# Side-chain replacements in a nanobody against a CASTOR ACT domain-containing protein

The target is a CASTOR ACT domain-containing protein from Agaricomycetes.

Target sequence: MPPPLDHPSLNLQLWTQPFFVLQLQRDEEIPSSIIELLKGGPSQFLSVTRTHEETSLVGEYHDWMPQNFKEKSTWSCIKIMGPMEHNLTGILAAFSLPLKLAEIPIFALSTWNTDYVLVPSVMAKEAVNALKEDGWAFV

Starting nanobody, numbered sequentially rather than by an antibody scheme: EVQLVESGGGLVQAGGSLRLSCVASGILVRKVRMAWYRQPPGNERDWVATIVSILTMYADSVKGRFTVSRDNAKNTLYLQMNSLEPEDTATYYCWDLNNDIWGQGTLVTVSS

Predicted starting complex, target first:
């Protein structure tokens, strides 16, 4: 019997596309190519976060992007695939614990719907194994 | 072979408490997602609670009254049910979500 649609199954998904994580200084211009993607890109992960101190660029790497993006595309993305209820607490903490115990660095991003956790690509297999040993399942 | 055996059901008065057990074999309860479901008489099964890793989650109707936990040494999943109401009357099932295995169920009857 399948769970009801509102049940938080919390399946995980490992994405195949490499992810870049790149820092711009506060006074650096955001590349026009990134601004164009923000205006209207099809299904492509892109996050631009500006603070008082920096601009952080995180997203899917594609071959048309400049060389400095390729050099920073050393991360793999694990998406938490659950019902997207904001009243669910502790999901990111529970997810990150087995990665912490395996000493795997993370870069975490939250959206309205869910959390995404990036791990170094060279450690992606270890990350998947650590999560499976802790009871999580991948789709 | 994976088996789940529920126990601890029975008759209890409204406002009372009851603890259900689900003893597992063929799997380690700490390495799978486990859930409790219940089936009220004449109705479909409803989700009650889920546990994965250190995370516990509850249906709104039982939140604050029910607690899911497990004892890894005994390979057992528990459901502590407090402040029981007649609407909690149902057959309660444990479920291994990773392997899609259900227990046989244990009946809980809450009298007014």
């Amino acid at each position: 019997m399948p769970p009801p649609l509102d049940h938080p199954s919390l399946n995980l998904q490992l994405w195949t596309q490499p992810f870049f994580v790149l820092q711009l200084q506060r006074d650096e211009e955001i590349p026009s190519s990134i601004i164009e993607l923000l205006k209207g890109g099809p299904s492509q992960f892109l996050s631009v976060t500006r603070t008082h101190e920096e601009t952080s660029l995180v997203g899917e790497y594609h071959d048309w992007m400049p060389q400095n993006f390729k050099e920073k595309s050393t991360w793999s993305c694990i998406k938490i695939m659950g019902p997207m209820e904001h009243n669910l607490t502790g999901i990111l903490a529970a997810f990150s614990l087995p990665l912490k115990l395996a000493e795997i660095p993370i870069f975490a991003l939250s959206t309205w719907n869910t959390d995404y956790v990036l791990v170094p690509s060279v450690m992606a297999k270890e990350a998947v194994n650590a999560l499976k040993e802790d009871g999580w399942a991948f789709v | 072979e994976v088996q789940l055996v529920e126990s601890g059901g029975g008759l209890v008065q409204a406002g009372g408490s009851l603890r259900l057990s689900c003893v597992a074999s063929g799997i380690l309860v700490r390495k799978v997602r486990m859930a409790w479901y219940r089936q009220p008489p004449g109705n479909e099964r409803d989700w009650v609670a889920t546990i994965v890793s250190i995370l516990t989650m509850y249906a709104d109707s039982v939140k604050g009254r029910f607690t899911v936990s497990r004892d890894n040494a005994k390979n057992t999943l528990y459901l502590q049910m407090n402040s029981l109401e007649p609407e909690d009357t149902a057959t309660y099932y444990c479920w291994d979500l990773n392997n899609d295995i259900w227990g046989q169920g244990t009946l809980v009857t809450v009298s007014s």

Every structure and every effect on binding described here is computed, not measured.

## Mutant 1: R33Q and N98R

A quick pass on R33Q with N98R predicts a large loss of binding. In the starting binder, R33 in CDR1 hydrogen-bonds to target N11 and the backbone of target S9, while N98 in CDR3 hydrogen-bonds to the backbone of target G135. Glutamine may be too short for the first job and arginine too bulky for the second, but the mutant cannot be placed reliably on the target, and either replacement could be responsible. The starting design remains the running best.

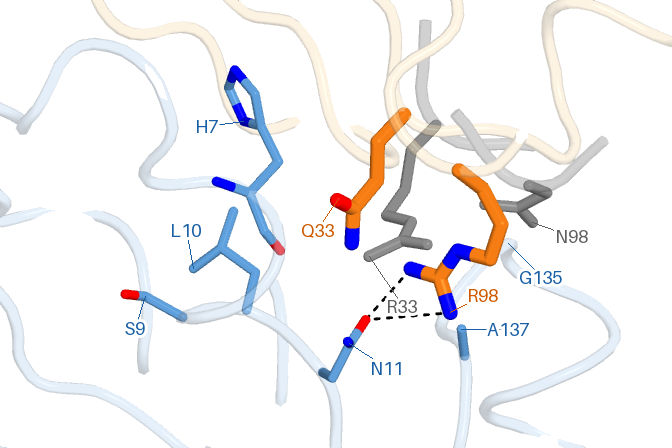
R33Q and N98R near target H7, S9, L10, N11, G135 and A137, with old side chains in gray, new ones in orange and target residues in blue. In every panel, a dashed line is a polar contact in that particular model; the text goes by what most predictions agree on, which may be fewer bonds.

## Mutant 2: N98H

Once N98H is in place, the binder is predicted to hold the target more loosely. No dependable binding arrangement emerges. The histidine ring may fit poorly where the smaller asparagine amide reaches the backbone of target G135. The binder keeps N98.

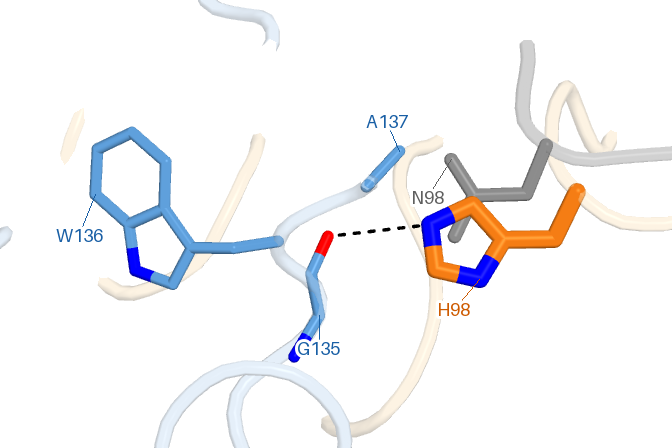
N98H beside target G135, W136 and A137.

## Mutant 3: L55I and W95Y

It seems that L55I and W95Y, placed in the running best, are highly unfavorable to predicted binding. Binder L55 in CDR2 rests against target G90 and I91, and binder W95 in CDR3 against target P3. The mutant's position on the target is uncertain. Both replacements look conservative, yet isoleucine branches closer to the backbone and tyrosine offers a smaller ring surface, so either might spoil a close fit. Neither is kept.

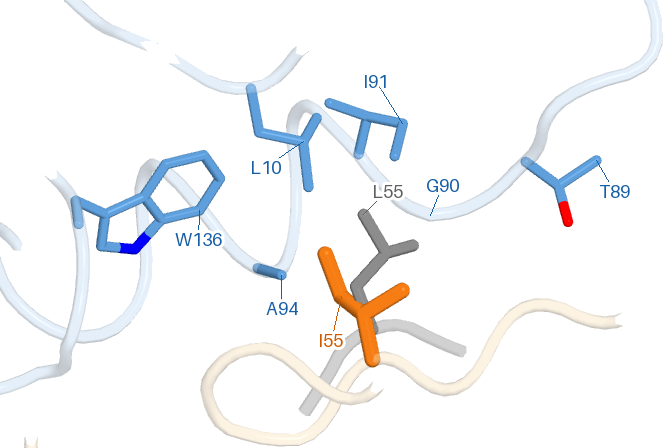
L55I among target L10, T89, G90, I91, A94 and W136.

## Mutant 4: V52S

A first look at V52S predicts much weaker binding. Binder V52 in CDR2 lies against target W136, and with serine there the complex has no trustworthy geometry. Because this replacement comes alone, the inference is fairly direct: the tryptophan probably needs a nonpolar neighbor, and a small hydroxyl side chain is a poor substitute. Valine stays.

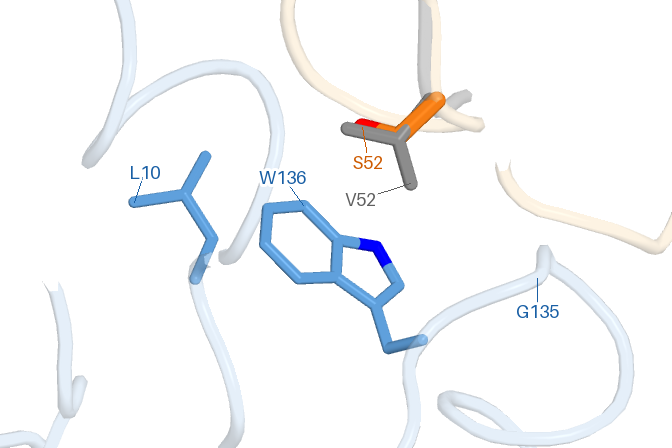
V52S, laid onto the earlier design's pose, near target L10, G135 and W136.

## Mutant 5: R33Q, L97I and D100K

With R33Q, L97I and D100K installed, the binder is expected to bind far more loosely. In CDR3, binder L97 only grazes target H7 and binder D100 only grazes target M1, so R33, with its hydrogen bonds, has the most to lose. R33Q also appears in the first mutant, which adds suspicion, but it is not isolated and the new contacts cannot be read reliably. All three are discarded.

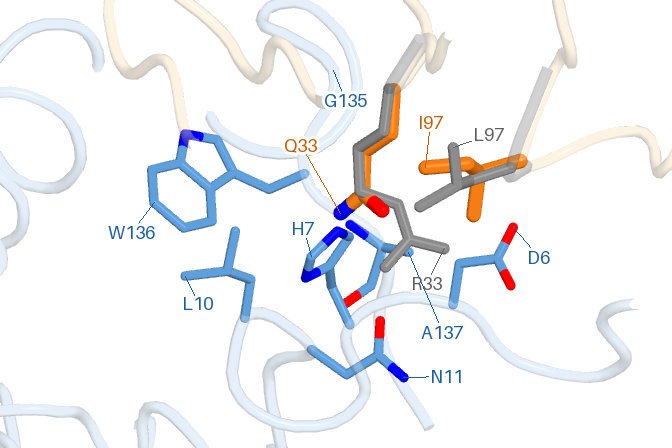
R33Q and L97I with target D6, H7, L10, N11 and G135 to A137.

## Mutant 6: L55F and L97F

In the running best, L55F and L97F appear favorable to modelled binding. Binder F55 keeps the leucine's contacts with target G90 and I91 and extends to target L10 and L88, whereas binder F97 merely brushes target N11 and A137. The broader ring at 55 plausibly fills a hydrophobic patch better, though the pair shares the credit.

Other contacts shift too. Binder R33 gains packing with target L10 but loses its bond to the target S9 backbone, binder V52 picks up target G135, and binder W47 gives up its hydrogen bond to target H7 and its contact with target P8. This mutant becomes the running best.

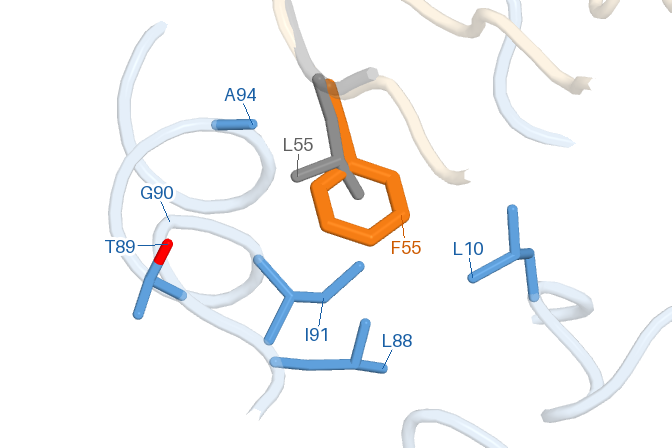
L55F among target L10, L88, T89, G90, I91 and A94.

## Mutant 7: K31H, R33N and S53L

A quick check of K31H, R33N and S53L predicts severe harm to binding. In the running best, binder K31 and R33 form salt bridges with target E133 and D6 respectively, and binder S53 hydrogen-bonds to target D134 while touching target W136. The mutant finds no convincing placement. Removing two positive charges and a hydroxyl probably leaves these acidic target residues without good partners, and leucine may also crowd the site. The set is dropped.

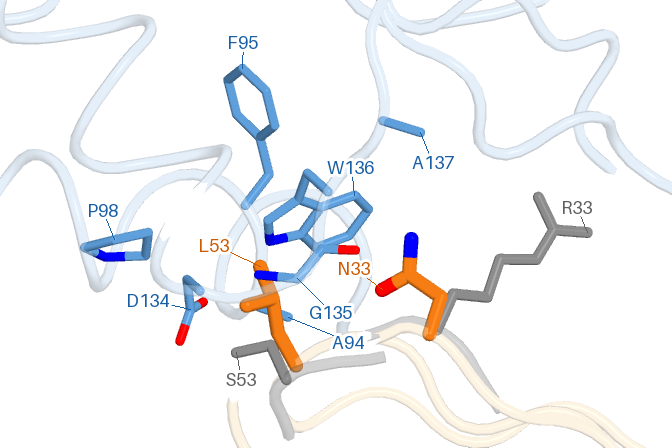
R33N and S53L, laid onto the earlier design's pose, with target A94, F95, P98 and D134 to A137.

## Mutant 8: K31N

Once K31N is made, the binder is predicted to bind about as before. Lysine's salt bridge and packing with target E133 give way to a hydrogen bond from asparagine to that residue's backbone. The new bond may compensate, or the salt bridge may be worth little, as is common where water competes for the charges. With no clear gain, the running best is unchanged.

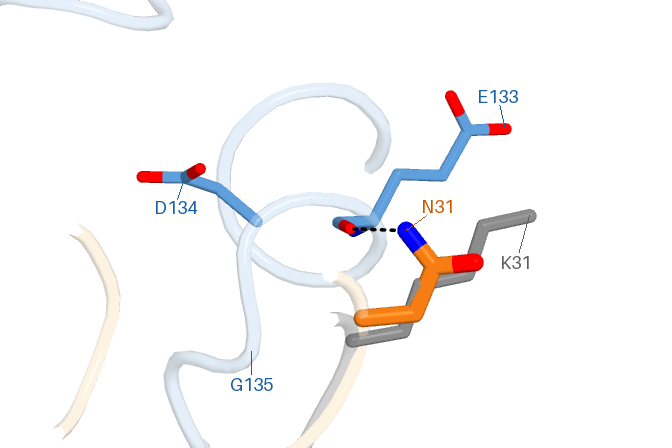
K31N beside target E133, D134 and G135.

## Mutant 9: K31N, A35Y and S53G

It seems that K31N, A35Y and S53G together are favorable to predicted binding. Binder A35 in CDR1 has no steady contact, but Y35 lies against target D6 and H7 and hydrogen-bonds to both, reaching D6 through its backbone. Binder G53 trades serine's contacts with target D134 and W136 for a backbone-to-backbone hydrogen bond with D134, and binder N31 again bonds to the target E133 backbone. Elsewhere, binder R33 gains a bond to the target D6 backbone, and binder F55 gains target W136 while leaving G90.

Since K31N alone is neutral, the gain probably comes from the tyrosine spanning a gap, the glycine letting the backbones meet, or both. All three replacements enter the running best.

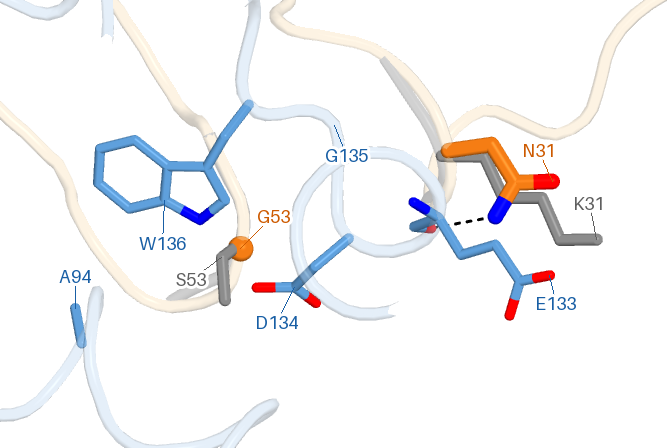
K31N and S53G with target A94 and E133 to W136.

## Mutant 10: N31Y and Y35S

A quick pass on N31Y with Y35S points to a large drop in predicted binding. Binder Y31 loses the backbone bond to target E133 and only skims target K132, E133 and G135. Binder S35 makes no lasting contact, so a hydroxyl without tyrosine's reach appears insufficient. Binder R33 also loses its bond to the target D6 backbone, and binder D60 comes near the like-charged target E85. Binder F55 regains target G90, evidently too little to compensate, and the mutant is set aside.

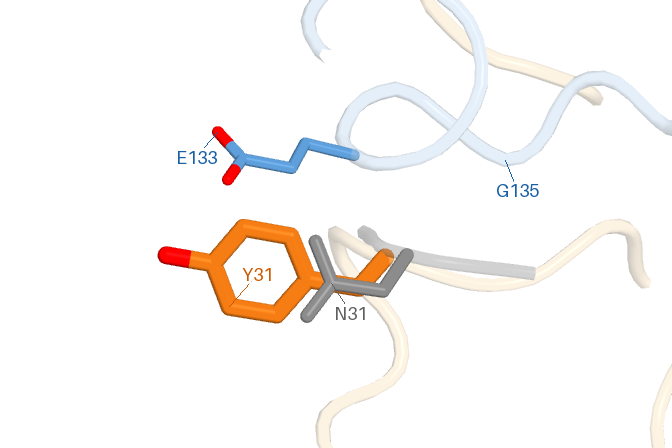
N31Y near target E133 and G135.

## Mutant 11: N98H

When N98H is introduced into the present running best, the binder is predicted to bind much more loosely, with no well-defined position on the target. Binder N98 now makes only glancing contact with target G135, so its contacts do not explain a loss this large. Asparagine might instead support the shape of CDR3. It is retained.

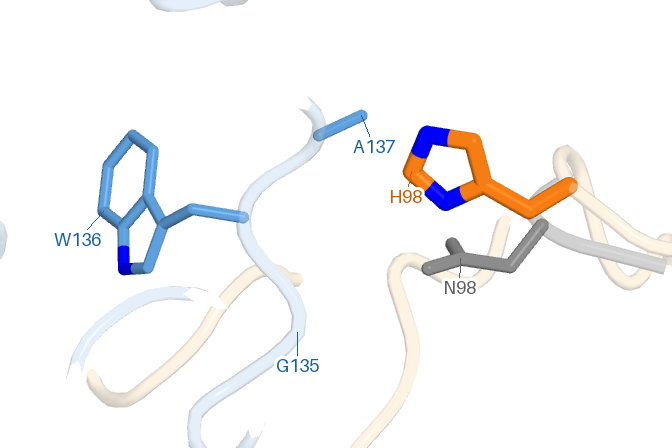
N98H, laid onto the earlier design's pose, beside target G135, W136 and A137.

## Mutant 12: N31R, I54Y and F97N

Placed in the running best, N31R, I54Y and F97N look strongly unfavorable to computed binding. Beforehand, binder N31 bonds to the target E133 backbone, binder I54 sits against the target's helical A94 and L97, and binder F97 now leans on target D6. Tyrosine may be too large for the helix contact, and asparagine lacks phenylalanine's broad face. With no reliable complex the causes cannot be separated, and none of the three is kept.

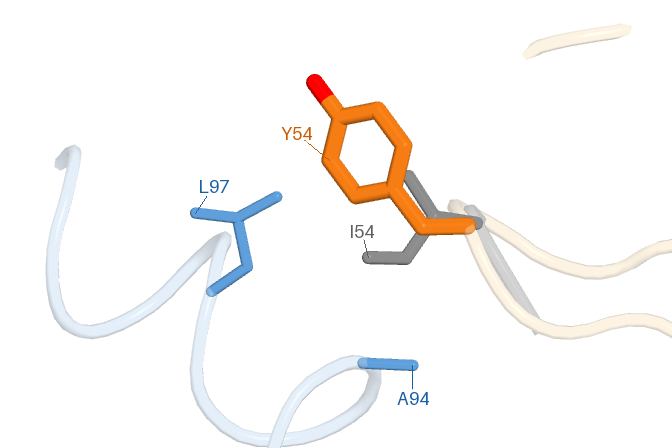
I54Y, laid onto the earlier design's pose, with target A94 and L97.

## Mutant 13: R33T and W95M

A first look at R33T with W95M predicts a steep loss of binding. Binder R33 hydrogen-bonds to target N11 and the backbones of target D6 and H7, and lies along target L10. Binder W95 only lightly meets target L5 and D6. Threonine is unlikely to span the arginine's network, which makes it the stronger suspect, but the mutant's placement is unresolved and methionine may contribute. Both are rejected.

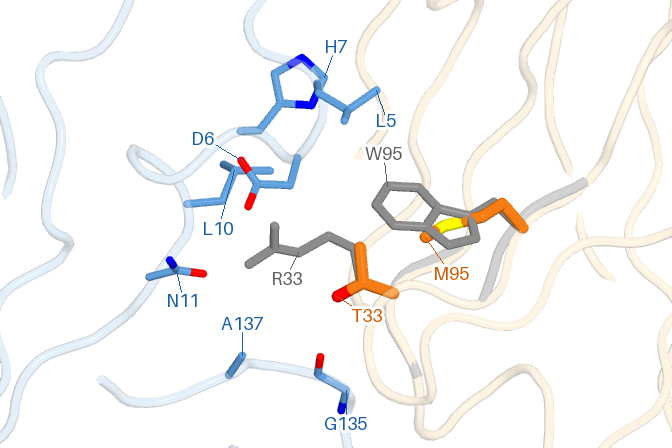
R33T and W95M, laid onto the earlier design's pose, with target L5, D6, H7, L10, N11, G135 and A137.

## Mutant 14: N31K, Y35A and F97L

Once N31K, Y35A and F97L restore three starting residues, the binder is expected to bind far more weakly. The mutant has no credible docked arrangement. Lysine and asparagine perform alike at binder position 31 in the earlier comparison, so the loss more likely reflects removing one or both rings from around target D6 and H7. The running best stands.

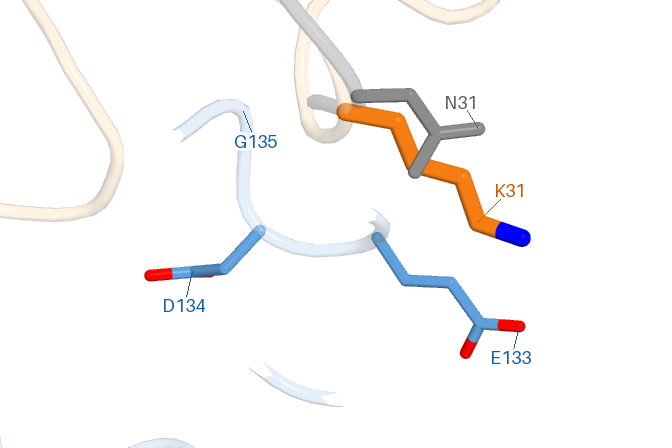
N31K, laid onto the earlier design's pose, beside target E133, D134 and G135.

## Mutant 15: T50V

It seems that T50V, placed in the running best, is favorable to predicted binding. Binder T50 in CDR2 hardly reaches target H7 and L10, whereas V50 settles against L10, and binder M57 loses its own contact with that leucine. Valine has nearly threonine's shape, with a methyl in place of the hydroxyl, so the gain likely comes from giving a nonpolar target residue a nonpolar partner. T50V is carried forward.

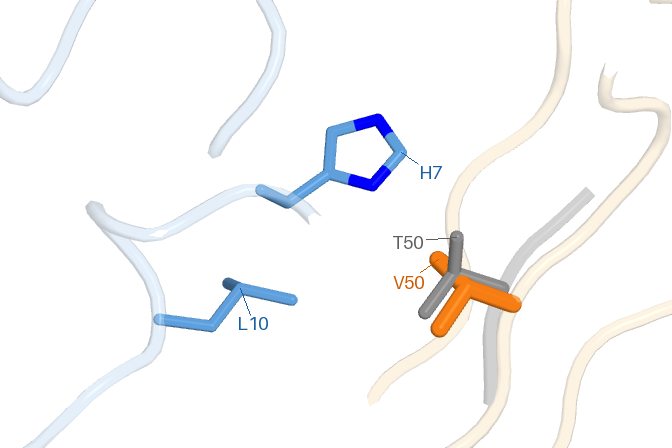
T50V next to target H7 and L10.

## Mutant 16: M57L and F97E

A quick check of M57L with F97E predicts much poorer binding. Binder M57 in CDR2 contacts target H7, N87 and L88, and binder F97 rests on target D6. Glutamate would remove the ring and put a negative charge near that aspartate. Repulsion is a reasonable guess, although the mutant's structure is too uncertain to show it. The pair is not kept.

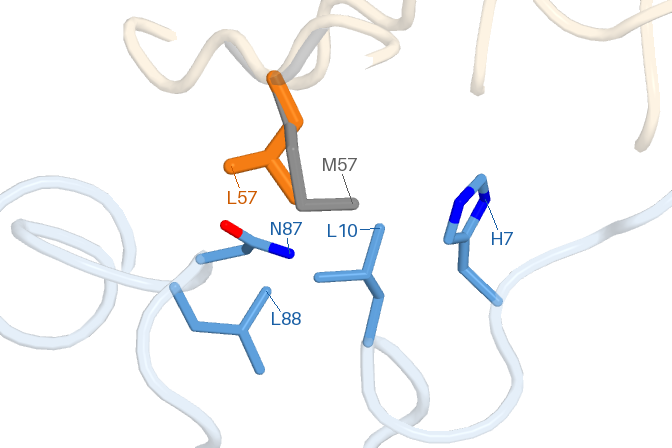
M57L, laid onto the earlier design's pose, with target H7, L10, N87 and L88.

## Mutant 17: M57L

With M57L alone in place, the binder is predicted to bind much as before. Leucine keeps the contacts with target N87 and L88 and loses the one with target H7 at little apparent cost. This points to F97E as the main source of harm in the previous mutant. The running best keeps M57.

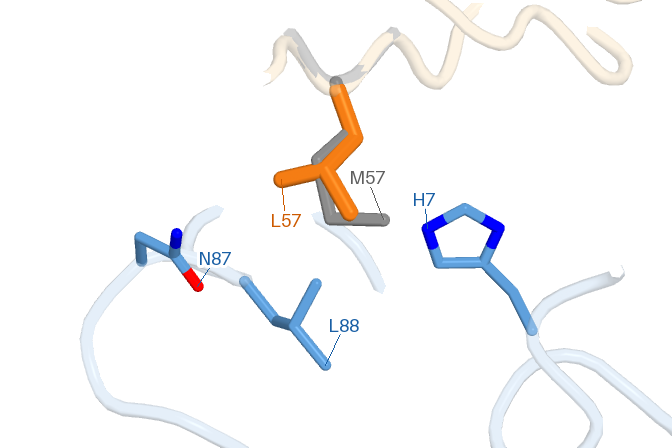
M57L beside target H7, N87 and L88.

## The final design

The best design overall is mutant 15, which carries K31N, A35Y, T50V, S53G, L55F and L97F. It is predicted to bind far better than the starting nanobody, and its interface is modelled with confidence.

Final sequence: EVQLVESGGGLVQAGGSLRLSCVASGILVRNVRMYWYRQPPGNERDWVAVIVGIFTMYADSVKGRFTVSRDNAKNTLYLQMNSLEPEDTATYYCWDFNNDIWGQGTLVTVSS

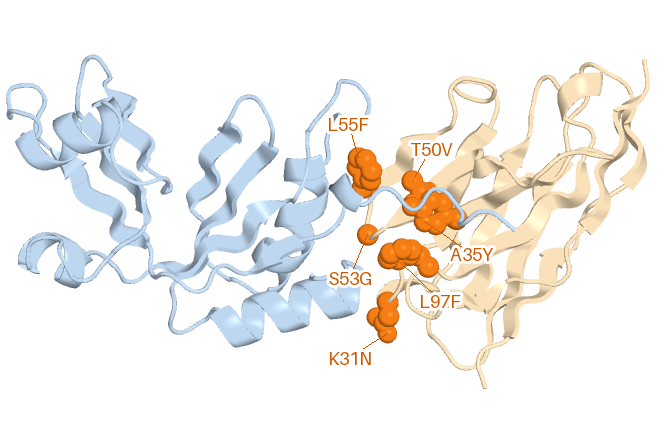
The whole final complex, with the target in pale blue, the binder in pale orange and the side chains that differ from the start as orange spheres.

## What this target wants from a binder

The predictions favor a largely hydrophobic CDR2. Binder V50 meets target L10, V52 meets target G135 and W136, I54 meets target A94 and L97, and F55 spreads across target L10, L88, I91, A94 and W136. Single replacements support nonpolar side chains at binder positions 50 and 52, and either methionine or leucine serves at 57.

Around this patch, the favored binder hydrogen-bonds to the target's backbone: N31 to target E133, G53 to target D134, and R33 and Y35 to target D6. The long arginine and tyrosine also bond to target N11 and H7 respectively. The binder's aromatic Y37, W47, W95, F97 and W102 line the target's loop from P4 to H7.

In the binder, the predictions argue most directly against serine at 52 and histidine at 98. On the weaker evidence of combined replacements, they also discourage shortening R33, removing the ring at 35, enlarging I54, and putting an acidic side chain at 97, next to target D6.